Substitutions in an antibody Fv against UPF0349 protein AJ85_18465

The binder covers a largely acidic, helical surface and the adjoining loops of UPF0349 protein AJ85_18465, from Bacillaceae. All structures and binding changes described here are computational predictions, not observations.

Target sequence: MRPIIEFCLSNLASGSQKAMEELEKDPNFDIIEYGCTSNCGSCAHDLFALVNGEYVAGDTPEELVENIYQHLEENPMF

Starting Fv: VH: EVQLVESGGGLVQPGGSLRLSCAASGFTISSYEMHWVRQAPGKGLEWVASINLKSGSTYYADSVKGRFTISADTSKNTAYLQMNSLRAEDTAVYYCARFRPLILDPGEDDNDYWGQGTLVTVSS VL: DIQMTQSPSSLSASVGDRVTITCRASQSIYRPVAWYQQKPGKAPKLLIYSNTNLASGVPSRFSGSRSGTDFTLTISSLQPEDFATYYCQQIRQRKGTATFGQGTKVEIK

Co-folded model of the target and the binder:
Amino acid sequence: MRPIIEFCLSNLASGSQKAMEELEKDPNFDIIEYGCTSNCGSCAHDLFALVNGEYVAGDTPEELVENIYQHLEENPMF
Amino acid sequence: EVQLVESGGGLVQPGGSLRLSCAASGFTISSYEMHWVRQAPGKGLEWVASINLKSGSTYYADSVKGRFTISADTSKNTAYLQMNSLRAEDTAVYYCARFRPLILDPGEDDNDYWGQGTLVTVSS
Amino acid sequence: DIQMTQSPSSLSASVGDRVTITCRASQSIYRPVAWYQQKPGKAPKLLIYSNTNLASGVPSRFSGSRSGTDFTLTISSLQPEDFATYYCQQIRQRKGTATFGQGTKVEIK
């Protein structure tokens, strides 16, 4: 089962785009973009994604990607 | 032109100490992670230590924890590896490196940089 | 801890051969792999980053791929300058740690 990583369109516009582009290089991720702002309720300063439905954040695109990798390692899908 | 130049290697007895230096030019180390990687004669690459200059965090391979200390002096644009309680198995060429960042910030160079290495020999 | 198991440890090949080298990651199967070339007396040189991307100036005969837990470096048609030792690498940028595979020495037959 492939991890599902969801990016909010407004957060992408605020700076998470490079994190999504890096993860898109690996076809084993399901990358989903969404427009709903309810999950983006406080997009004030964090870059974030939902990783299998769980909120993961970082201060920079690189930190976000590293936190996503760490989340997957700590929460194996099996 | 980006350069990393290691110095401080030499011959030392077991139990002794050495301090290696990695002088950087062509970029400012304060924005990067700096790494030490060693290679024993005829053997593969072994990562040793790193310092994240933005956060100040340091990391060590299990084989050197408690004996080696990585540090930096940003005013001299130089990273250091203090090696204490040296053992024969620490004999290696020591490289400093700045690895390509996973994601490039604006203005960052899309390259990996290594020094030429400095030889440390631990022998009676 | 990141652990990289690289195979084979050495191989002999002729100019023009297709060469395949494999790394397996024990725990960090989603982290990208880099590949390095090292010639005697020289520092390692980056060939591939992020599993498949050629570093600047690297010939197109080099390629990288991933299938499941296996990461692969392929040289499609071996050239005289390609006789070297090759290493895979993973890194934890935020945690600052790195791991190299044990290396694969490619020798002339």
């Amino acid at each position: 089962m492939r991890p599902i990583i969801e990016f909010c369109l407004s957060n992408l516009a605020s700076g998470s785009q490079k994190a999504m582009e890096e993860l898109e290089k690996d076809p084993n991720f399901d990358i989903i973009e969404y427009g709903c702002t309810s999950n983006c309720g406080s997009c004030a300063h964090d870059l974030f994604a939902l990783v299998n439905g769980e909120y993961v954040a970082g201060d920079t695109p690189e930190e976000l990607v590293e936190n996503i990798y760490q989340h997957l390692e700590e929460n194996p899908m099996f | 032109e980006v350069q990393l130049v290691e110095s401080g290697g030499g011959l030392v007895q077991p139990g002794g100490s050495l301090r290696l230096s990695c002088a950087a030019s062509g970029f400012t180390i304060s924005s990067y992670e700096m790494h030490w990687v060693r290679q024993a004669p005829g053997k593969g690459l072994e990562w040793v230590a790193s310092i994240n200059l933005k956060s100040g965090s340091t990391y060590y391979a299990d084989s050197v924890k408690g004996r080696f200390t990585i540090s930096a002096d940003t005013s001299k644009n130089t990273a250091y590896l203090q090696m204490n309680s040296l053992r024969a198995e620490d004999t290696a060429v020591y490289y400093c490196a700045r690895f390509r960042p996973l994601i490039l910030d604006p203005g960052e160079d899309d390259n990996d940089y290594w020094g030429q290495g400095t030889l440390v020999t631990v022998s009676s | 801890d990141i652990q990289m198991t690289q195979s084979p440890s050495s191989l002999s090949a002729s100019v023009g051969d297709r060469v395949t080298i494999t790394c397996r990651a024990s725990q960090s199967i989603y982290r990208p792999v880099a590949w390095y070339q090292q010639k005697p007396g020289k520092a390692p040189k980056l060939l591939i980053y992020s599993n498949t991307n050629l570093a600047s100036g690297v010939p197109s005969r080099f390629s990288g791929s991933r299938s499941g837990t296996d990461f692969t470096l392929t040289i499609s048609s071996l050239q005289p300058e390609d006789f070297a030792t090759y290493y895979c690498q993973q890194i934890r940028q935020r945690k600052g740690t790195a791991t190299f595979g044990q290396g694969t020495k490619v020798e002339i037959k």

Binder residues are marked HC (heavy chain) or LC (light chain), and unmarked residues belong to the target. Numbering is sequential along each chain. Every step modifies the current lead, the best design so far, which is initially the starting Fv.

1. True or false: LC R31Q/R92N changes predicted binding very little. Result: False; it deteriorates sharply. In the current lead, LC R31 in CDR-L1 forms salt bridges with E66 and E73 and rests against Y69, while LC R92 in CDR-L3 pairs with E73. The variant cannot be placed reliably. Neutral amides probably suit this acidic helix poorly, though neither substitution is tested alone.

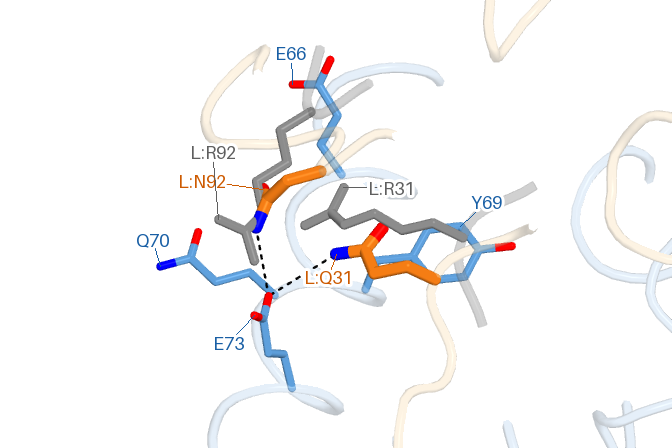
LC R31Q/R92N near E66, Y69 and E73, with old side chains gray, new ones orange and target residues blue. The close-ups each come from a single predicted structure, whose polar contacts are dashed; the text follows the consensus of the predictions, so the two can differ.

2. Rate LC Y30M/Q93N: helps, hurts, or neutral? Result: Predicted to hurt. Methionine keeps the CDR-L1 tyrosine's contacts with P3, F29 and L72 and adds Y69. The shorter asparagine in CDR-L3 loses packing against E62 and a backbone hydrogen bond to E66. Either substitution could be responsible.

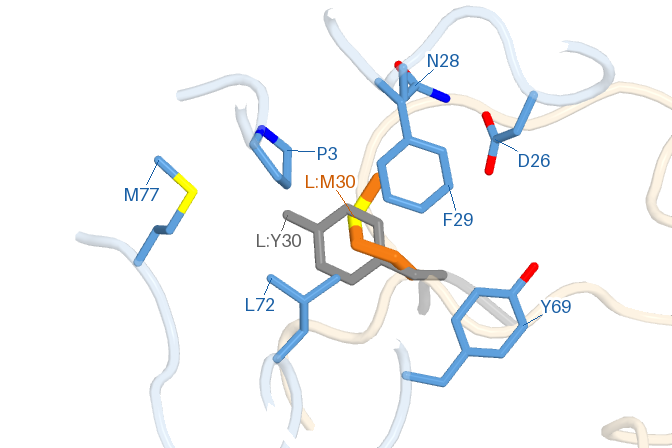
LC Y30M among P3, F29, Y69 and L72.

3. What is the expected effect of HC L102K/LC S28G? Result: Expected to diminish binding greatly. In CDR-H3, lysine gains a salt bridge with E66 but loses leucine's packing against E62. In CDR-L1, glycine gives up serine's hydrogen bond to E73, and LC S50 also loses its bond to E22. The new charge pair apparently cannot offset these losses.

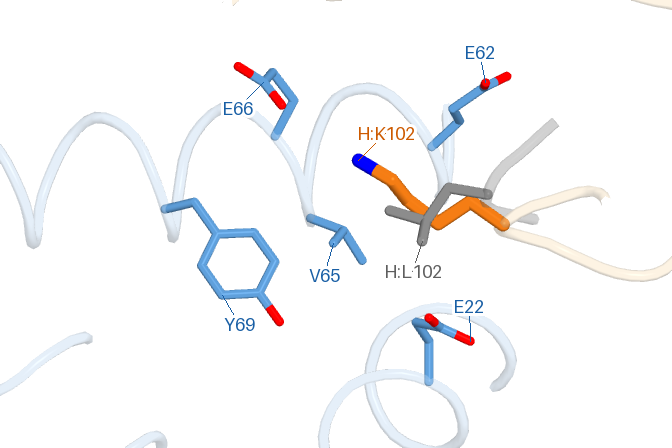
HC L102K beside E22, E62, V65 and E66.

4. Is LC S50Y likely to harm binding? Result: Yes, it is predicted to be harmful. This CDR-L2 position keeps its hydrogen bond to E22 and adds packing against E22 and K25. Nearby, HC R100 gains a salt bridge with E22 while HC L102 loses contact with it. The ring may crowd the site, but the contacts give no clear explanation.

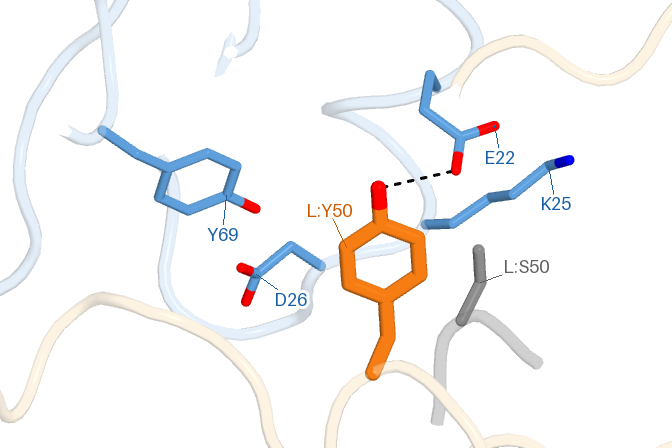
LC S50Y beside E22, K25 and D26.

5. True or false: LC S28K/Y30M leaves modelled binding almost unchanged. Result: False; it deteriorates. Lysine loses serine's hydrogen bond to E73 and only grazes M77, while methionine lacks tyrosine's packing against P3, F29 and L72. CDR-L1 seems to sit more loosely.

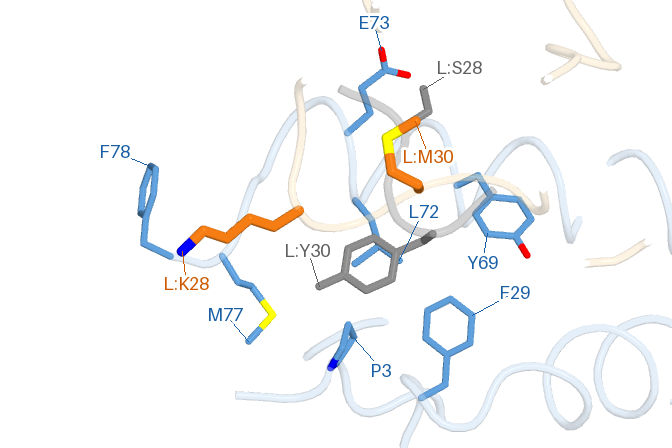
LC S28K/Y30M near P3, F29, L72, E73 and M77.

6. Does LC R31L/K95D help, hurt, or make no difference? Result: Predicted to hurt badly. Leucine cannot reproduce arginine's salt bridges with E66 and E73, and aspartate puts negative charge where the CDR-L3 lysine brushes E66 and Q70. No dependable binding arrangement emerges. As in step 1, lost charge complementarity is a plausible cause.

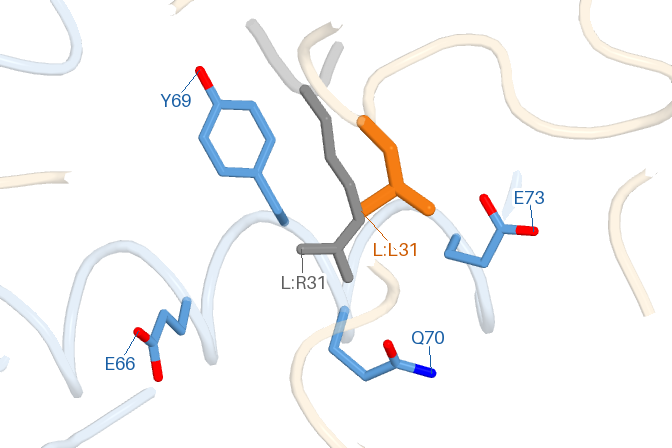
LC R31L facing E66, Y69 and E73.

7. In brief, what should HC I103A/LC R94K do to binding? Result: Expected to enhance it, and this becomes the current lead. In CDR-H3, alanine keeps isoleucine's contacts with E22, P61 and V65 but leaves K18 and E62. In CDR-L3, lysine retains contacts with E66 and N67 and adds a backbone hydrogen bond to E66. HC R100 now pairs with E22, and HC L102 makes a backbone hydrogen bond to E62. The smaller alanine may let its loop settle better, although either substitution could contribute.

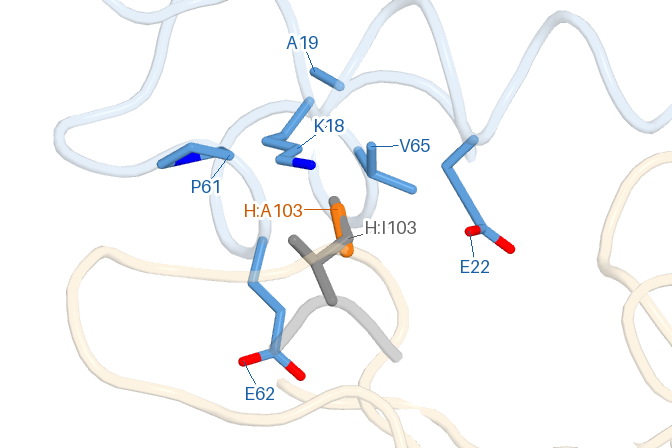
HC I103A among K18, E22, P61, E62 and V65.

8. Is LC T52I likely to be harmful? Result: No, it is predicted to be neutral, and it is not kept. The CDR-L2 threonine only skims K25 and P27, whereas isoleucine packs against P27. Elsewhere, HC K54 gains a salt bridge with E62 and LC Q93 loses its backbone hydrogen bond to E66, so gains and losses may cancel.

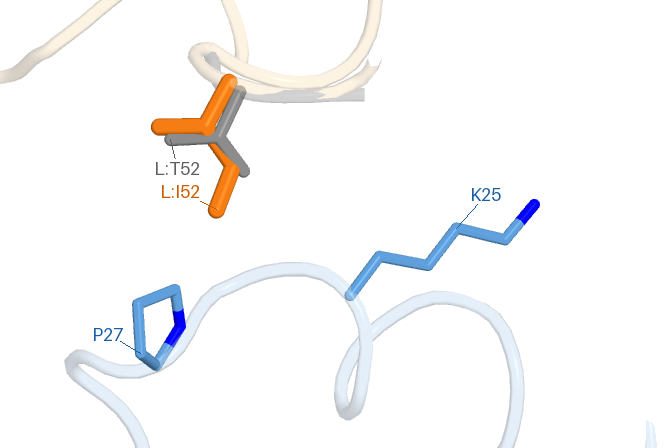
LC T52I beside K25 and P27.

9. True or false: HC L102Y/LC P32L has little effect on predicted binding. Result: False; it falls steeply. In the current lead, HC L102 lies against E62, V65 and E66, and LC P32 in CDR-L1 against Y69. The variant's placement is uncertain. Larger side chains may not fit, or losing proline may reshape CDR-L1.

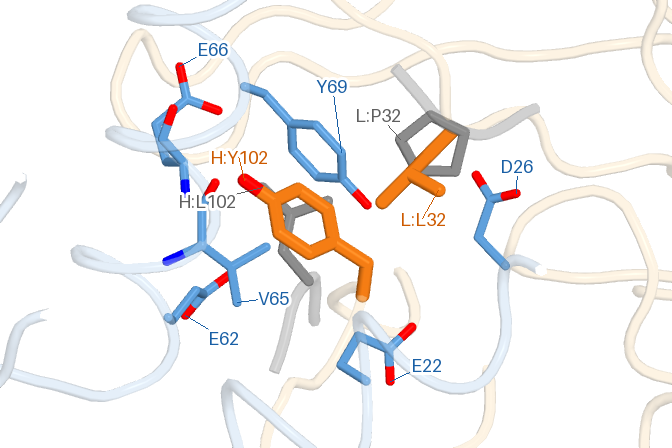
HC L102Y/LC P32L laid onto the earlier design's pose, near E62, V65, E66 and Y69.

10. Rate LC Y49L: helps, hurts, or neutral? Result: Neutral in the prediction, so the current lead stands. Leucine at this framework position lies against K25 as tyrosine does, suggesting that the contact needs neither ring nor hydroxyl.

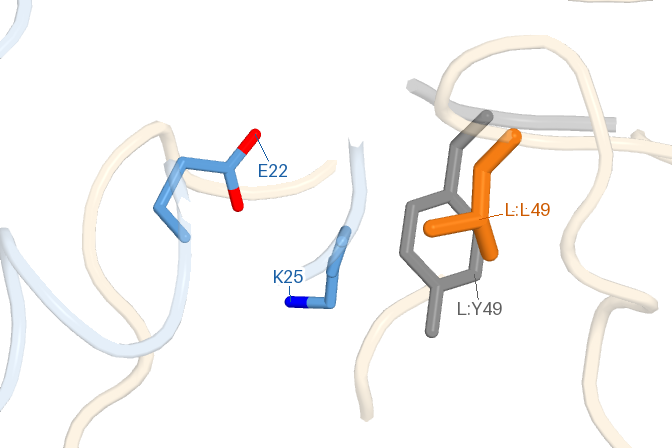
LC Y49L near E22 and K25.

11. What is the expected effect of LC S28Y? Result: Expected to enhance binding, and it is carried forward. Serine touches E73, whereas tyrosine reaches F78, plausibly a favorable aromatic contact. LC Y30 trades F29 for P76 and a hydrogen bond to the M77 backbone, and HC K54 pairs with E62. The gain comes despite LC R92 losing its salt bridge with E73 and LC Q93 leaving E62.

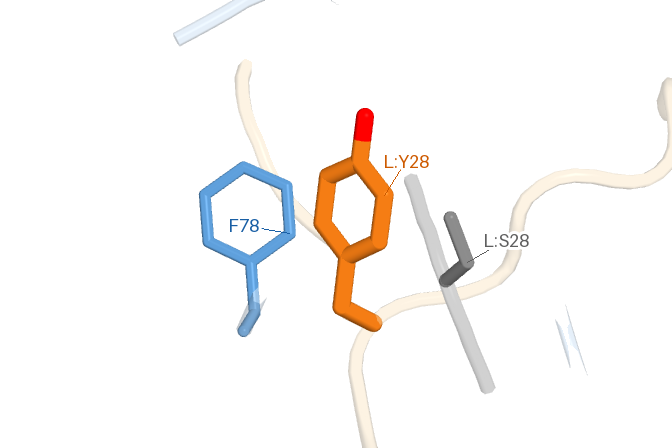
LC S28Y beside F78, with the old binder laid onto the new pose.

12. Is LC Q93N likely to harm binding? Result: No, it is predicted to be neutral, and it is not adopted. By now glutamine makes only glancing contact with E73, as does asparagine, so there seems little to lose.

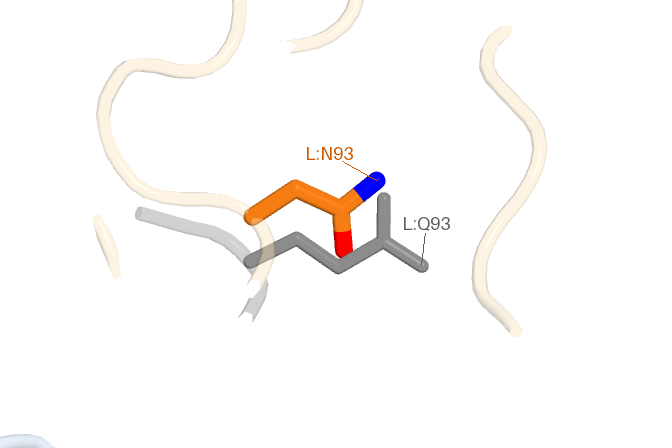
LC Q93N, with no target residue close enough to draw.

13. True or false: LC P32E changes computed binding very little. Result: False; it deteriorates severely. Proline rests against Y69, but the glutamate variant finds no reliable placement. Repulsion from nearby E22 and D26, loss of proline's backbone constraint, or both could explain this.

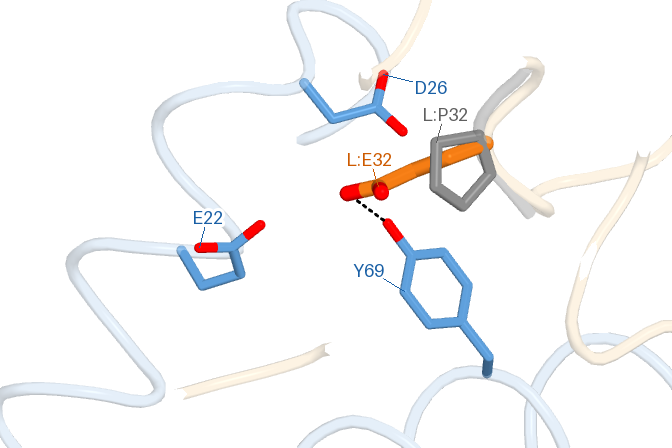
LC P32E near E22, D26 and Y69.

14. Rate HC S31N/LC Q93N: helps, hurts, or neutral? Result: Predicted to be neutral, and neither is kept. The CDR-H1 position makes no lasting target contact with either side chain, and the CDR-L3 position still only brushes E73. Both appear peripheral.

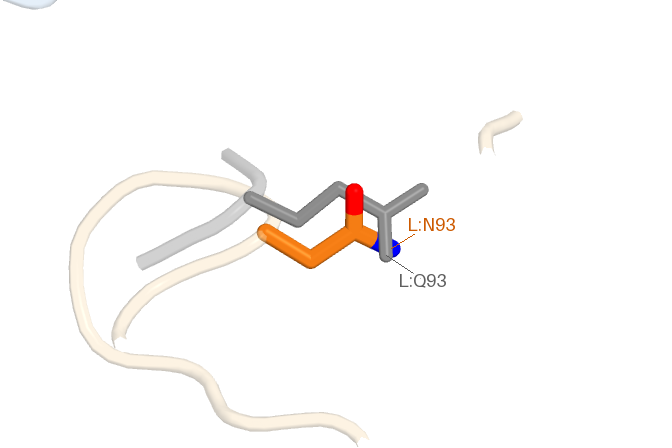
LC Q93N, with no target residue within drawing distance.

15. What is LC Y30M expected to do? Result: Expected to diminish binding. Methionine keeps P3 and L72 and picks up F29, but loses P76 and the hydrogen bond to the M77 backbone. A rigid ring bearing a hydroxyl seems to suit this patch better than a flexible chain, consistent with steps 2 and 5.

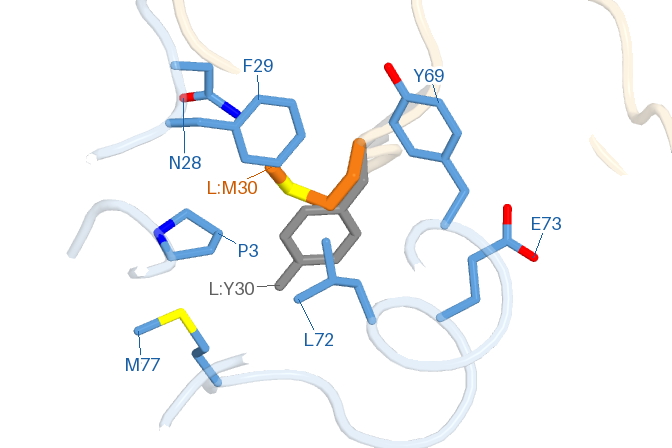
LC Y30M among P3, F29, L72 and M77.

16. Is LC T52I likely to harm the current lead? Result: No, it is predicted to be beneficial, and it is kept. Isoleucine replaces a faint contact with K25 by nonpolar packing against P27. The same packing brings no gain in step 8, before LC S28Y, so the benefit seems to depend on context in a way the contacts do not settle.

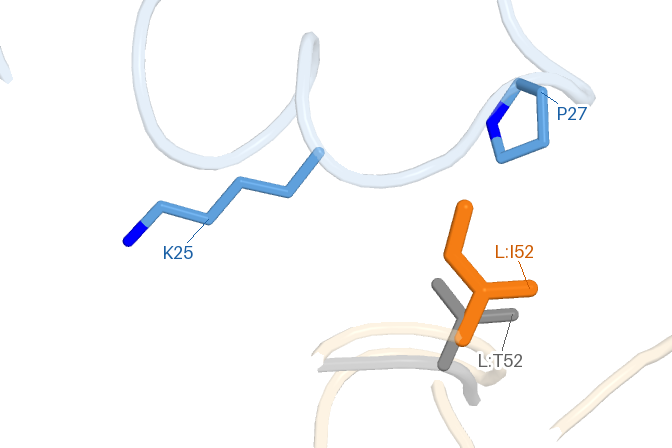
LC T52I next to K25 and P27.

17. True or false: HC R100I hardly alters predicted binding. Result: False; it weakens greatly. The CDR-H3 arginine forms a salt bridge with E22 despite the like charge of nearby K25, while isoleucine makes no stable contact. HC A103 also leaves E22 and V65, and HC D105 loses its hydrogen bond to T60, suggesting that arginine anchors the loop.

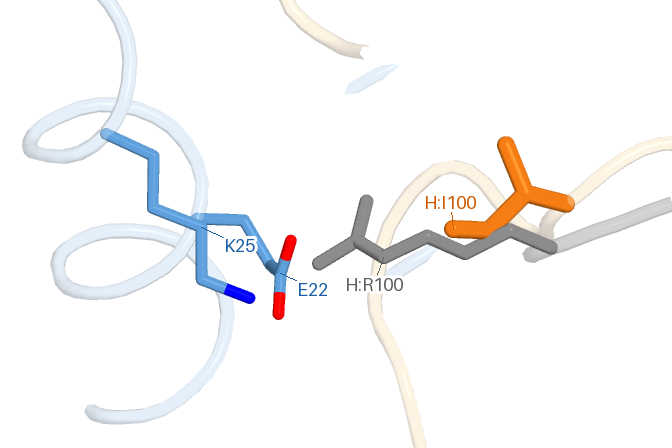
HC R100I near E22 and K25.

18. Rate HC A103I/LC I52T: helps, hurts, or neutral? Result: Predicted to hurt greatly. Threonine gives up P27, while the restored isoleucine regains K18 and E62 but leaves V65. The salt bridges from HC K54 to E62 and HC R100 to E22 disappear, as does the backbone hydrogen bond from HC L102 to E62. Extra bulk may displace CDR-H3, echoing step 7, though its share is not isolated.

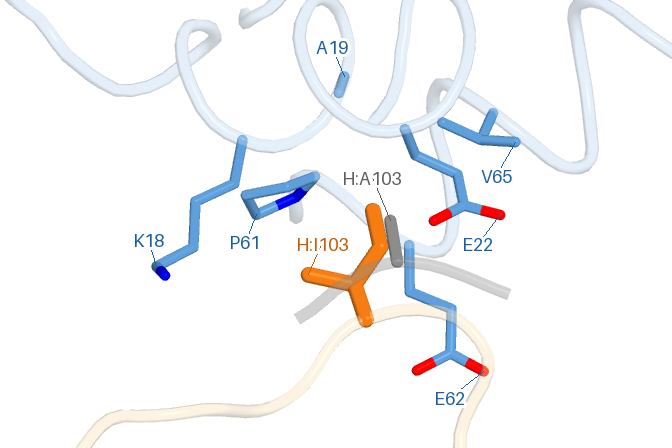
HC A103I among K18, E22, P61, E62 and V65.

The best design is the lead from step 16, carrying HC I103A and LC S28Y/T52I/R94K. It is predicted to bind far better than the starting Fv, with a confidently modelled interface.

Final Fv: VH: EVQLVESGGGLVQPGGSLRLSCAASGFTISSYEMHWVRQAPGKGLEWVASINLKSGSTYYADSVKGRFTISADTSKNTAYLQMNSLRAEDTAVYYCARFRPLALDPGEDDNDYWGQGTLVTVSS VL: DIQMTQSPSSLSASVGDRVTITCRASQYIYRPVAWYQQKPGKAPKLLIYSNINLASGVPSRFSGSRSGTDFTLTISSLQPEDFATYYCQQIRQKKGTATFGQGTKVEIK

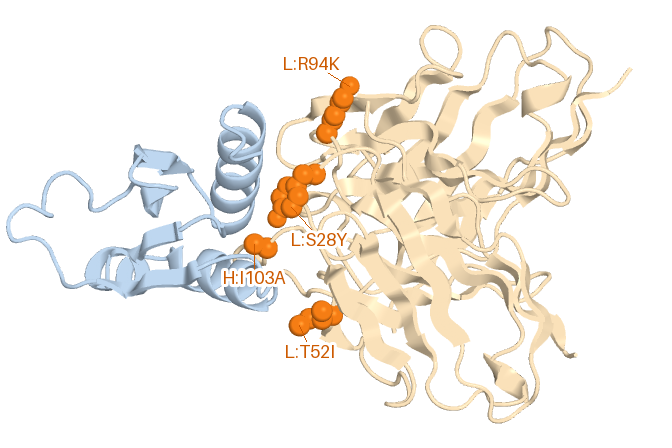
The whole final complex, with the target pale blue, the binder pale orange and side chains that differ from the start as orange spheres.

The predictions favor well-placed positive charges against the acidic helices: LC R31 facing E66 and E73, HC R100 facing E22, and probably HC K54 facing E62. Between them they favor compact residues, with proline at LC 32 against Y69, serine at LC 50 and, on the evidence of paired substitutions only, leucine at HC 102 and alanine at HC 103. Along the target's loops they favor tyrosines at LC 28 and LC 30 and, in that setting, isoleucine at LC 52 against P27. They disfavor removing the anchoring arginines, placing an acid at LC 32, a bulky ring at LC 50 or methionine at LC 30. Extra positive charge is not enough by itself, since the variants with lysine at HC 102 or LC 28 are both predicted to bind more weakly.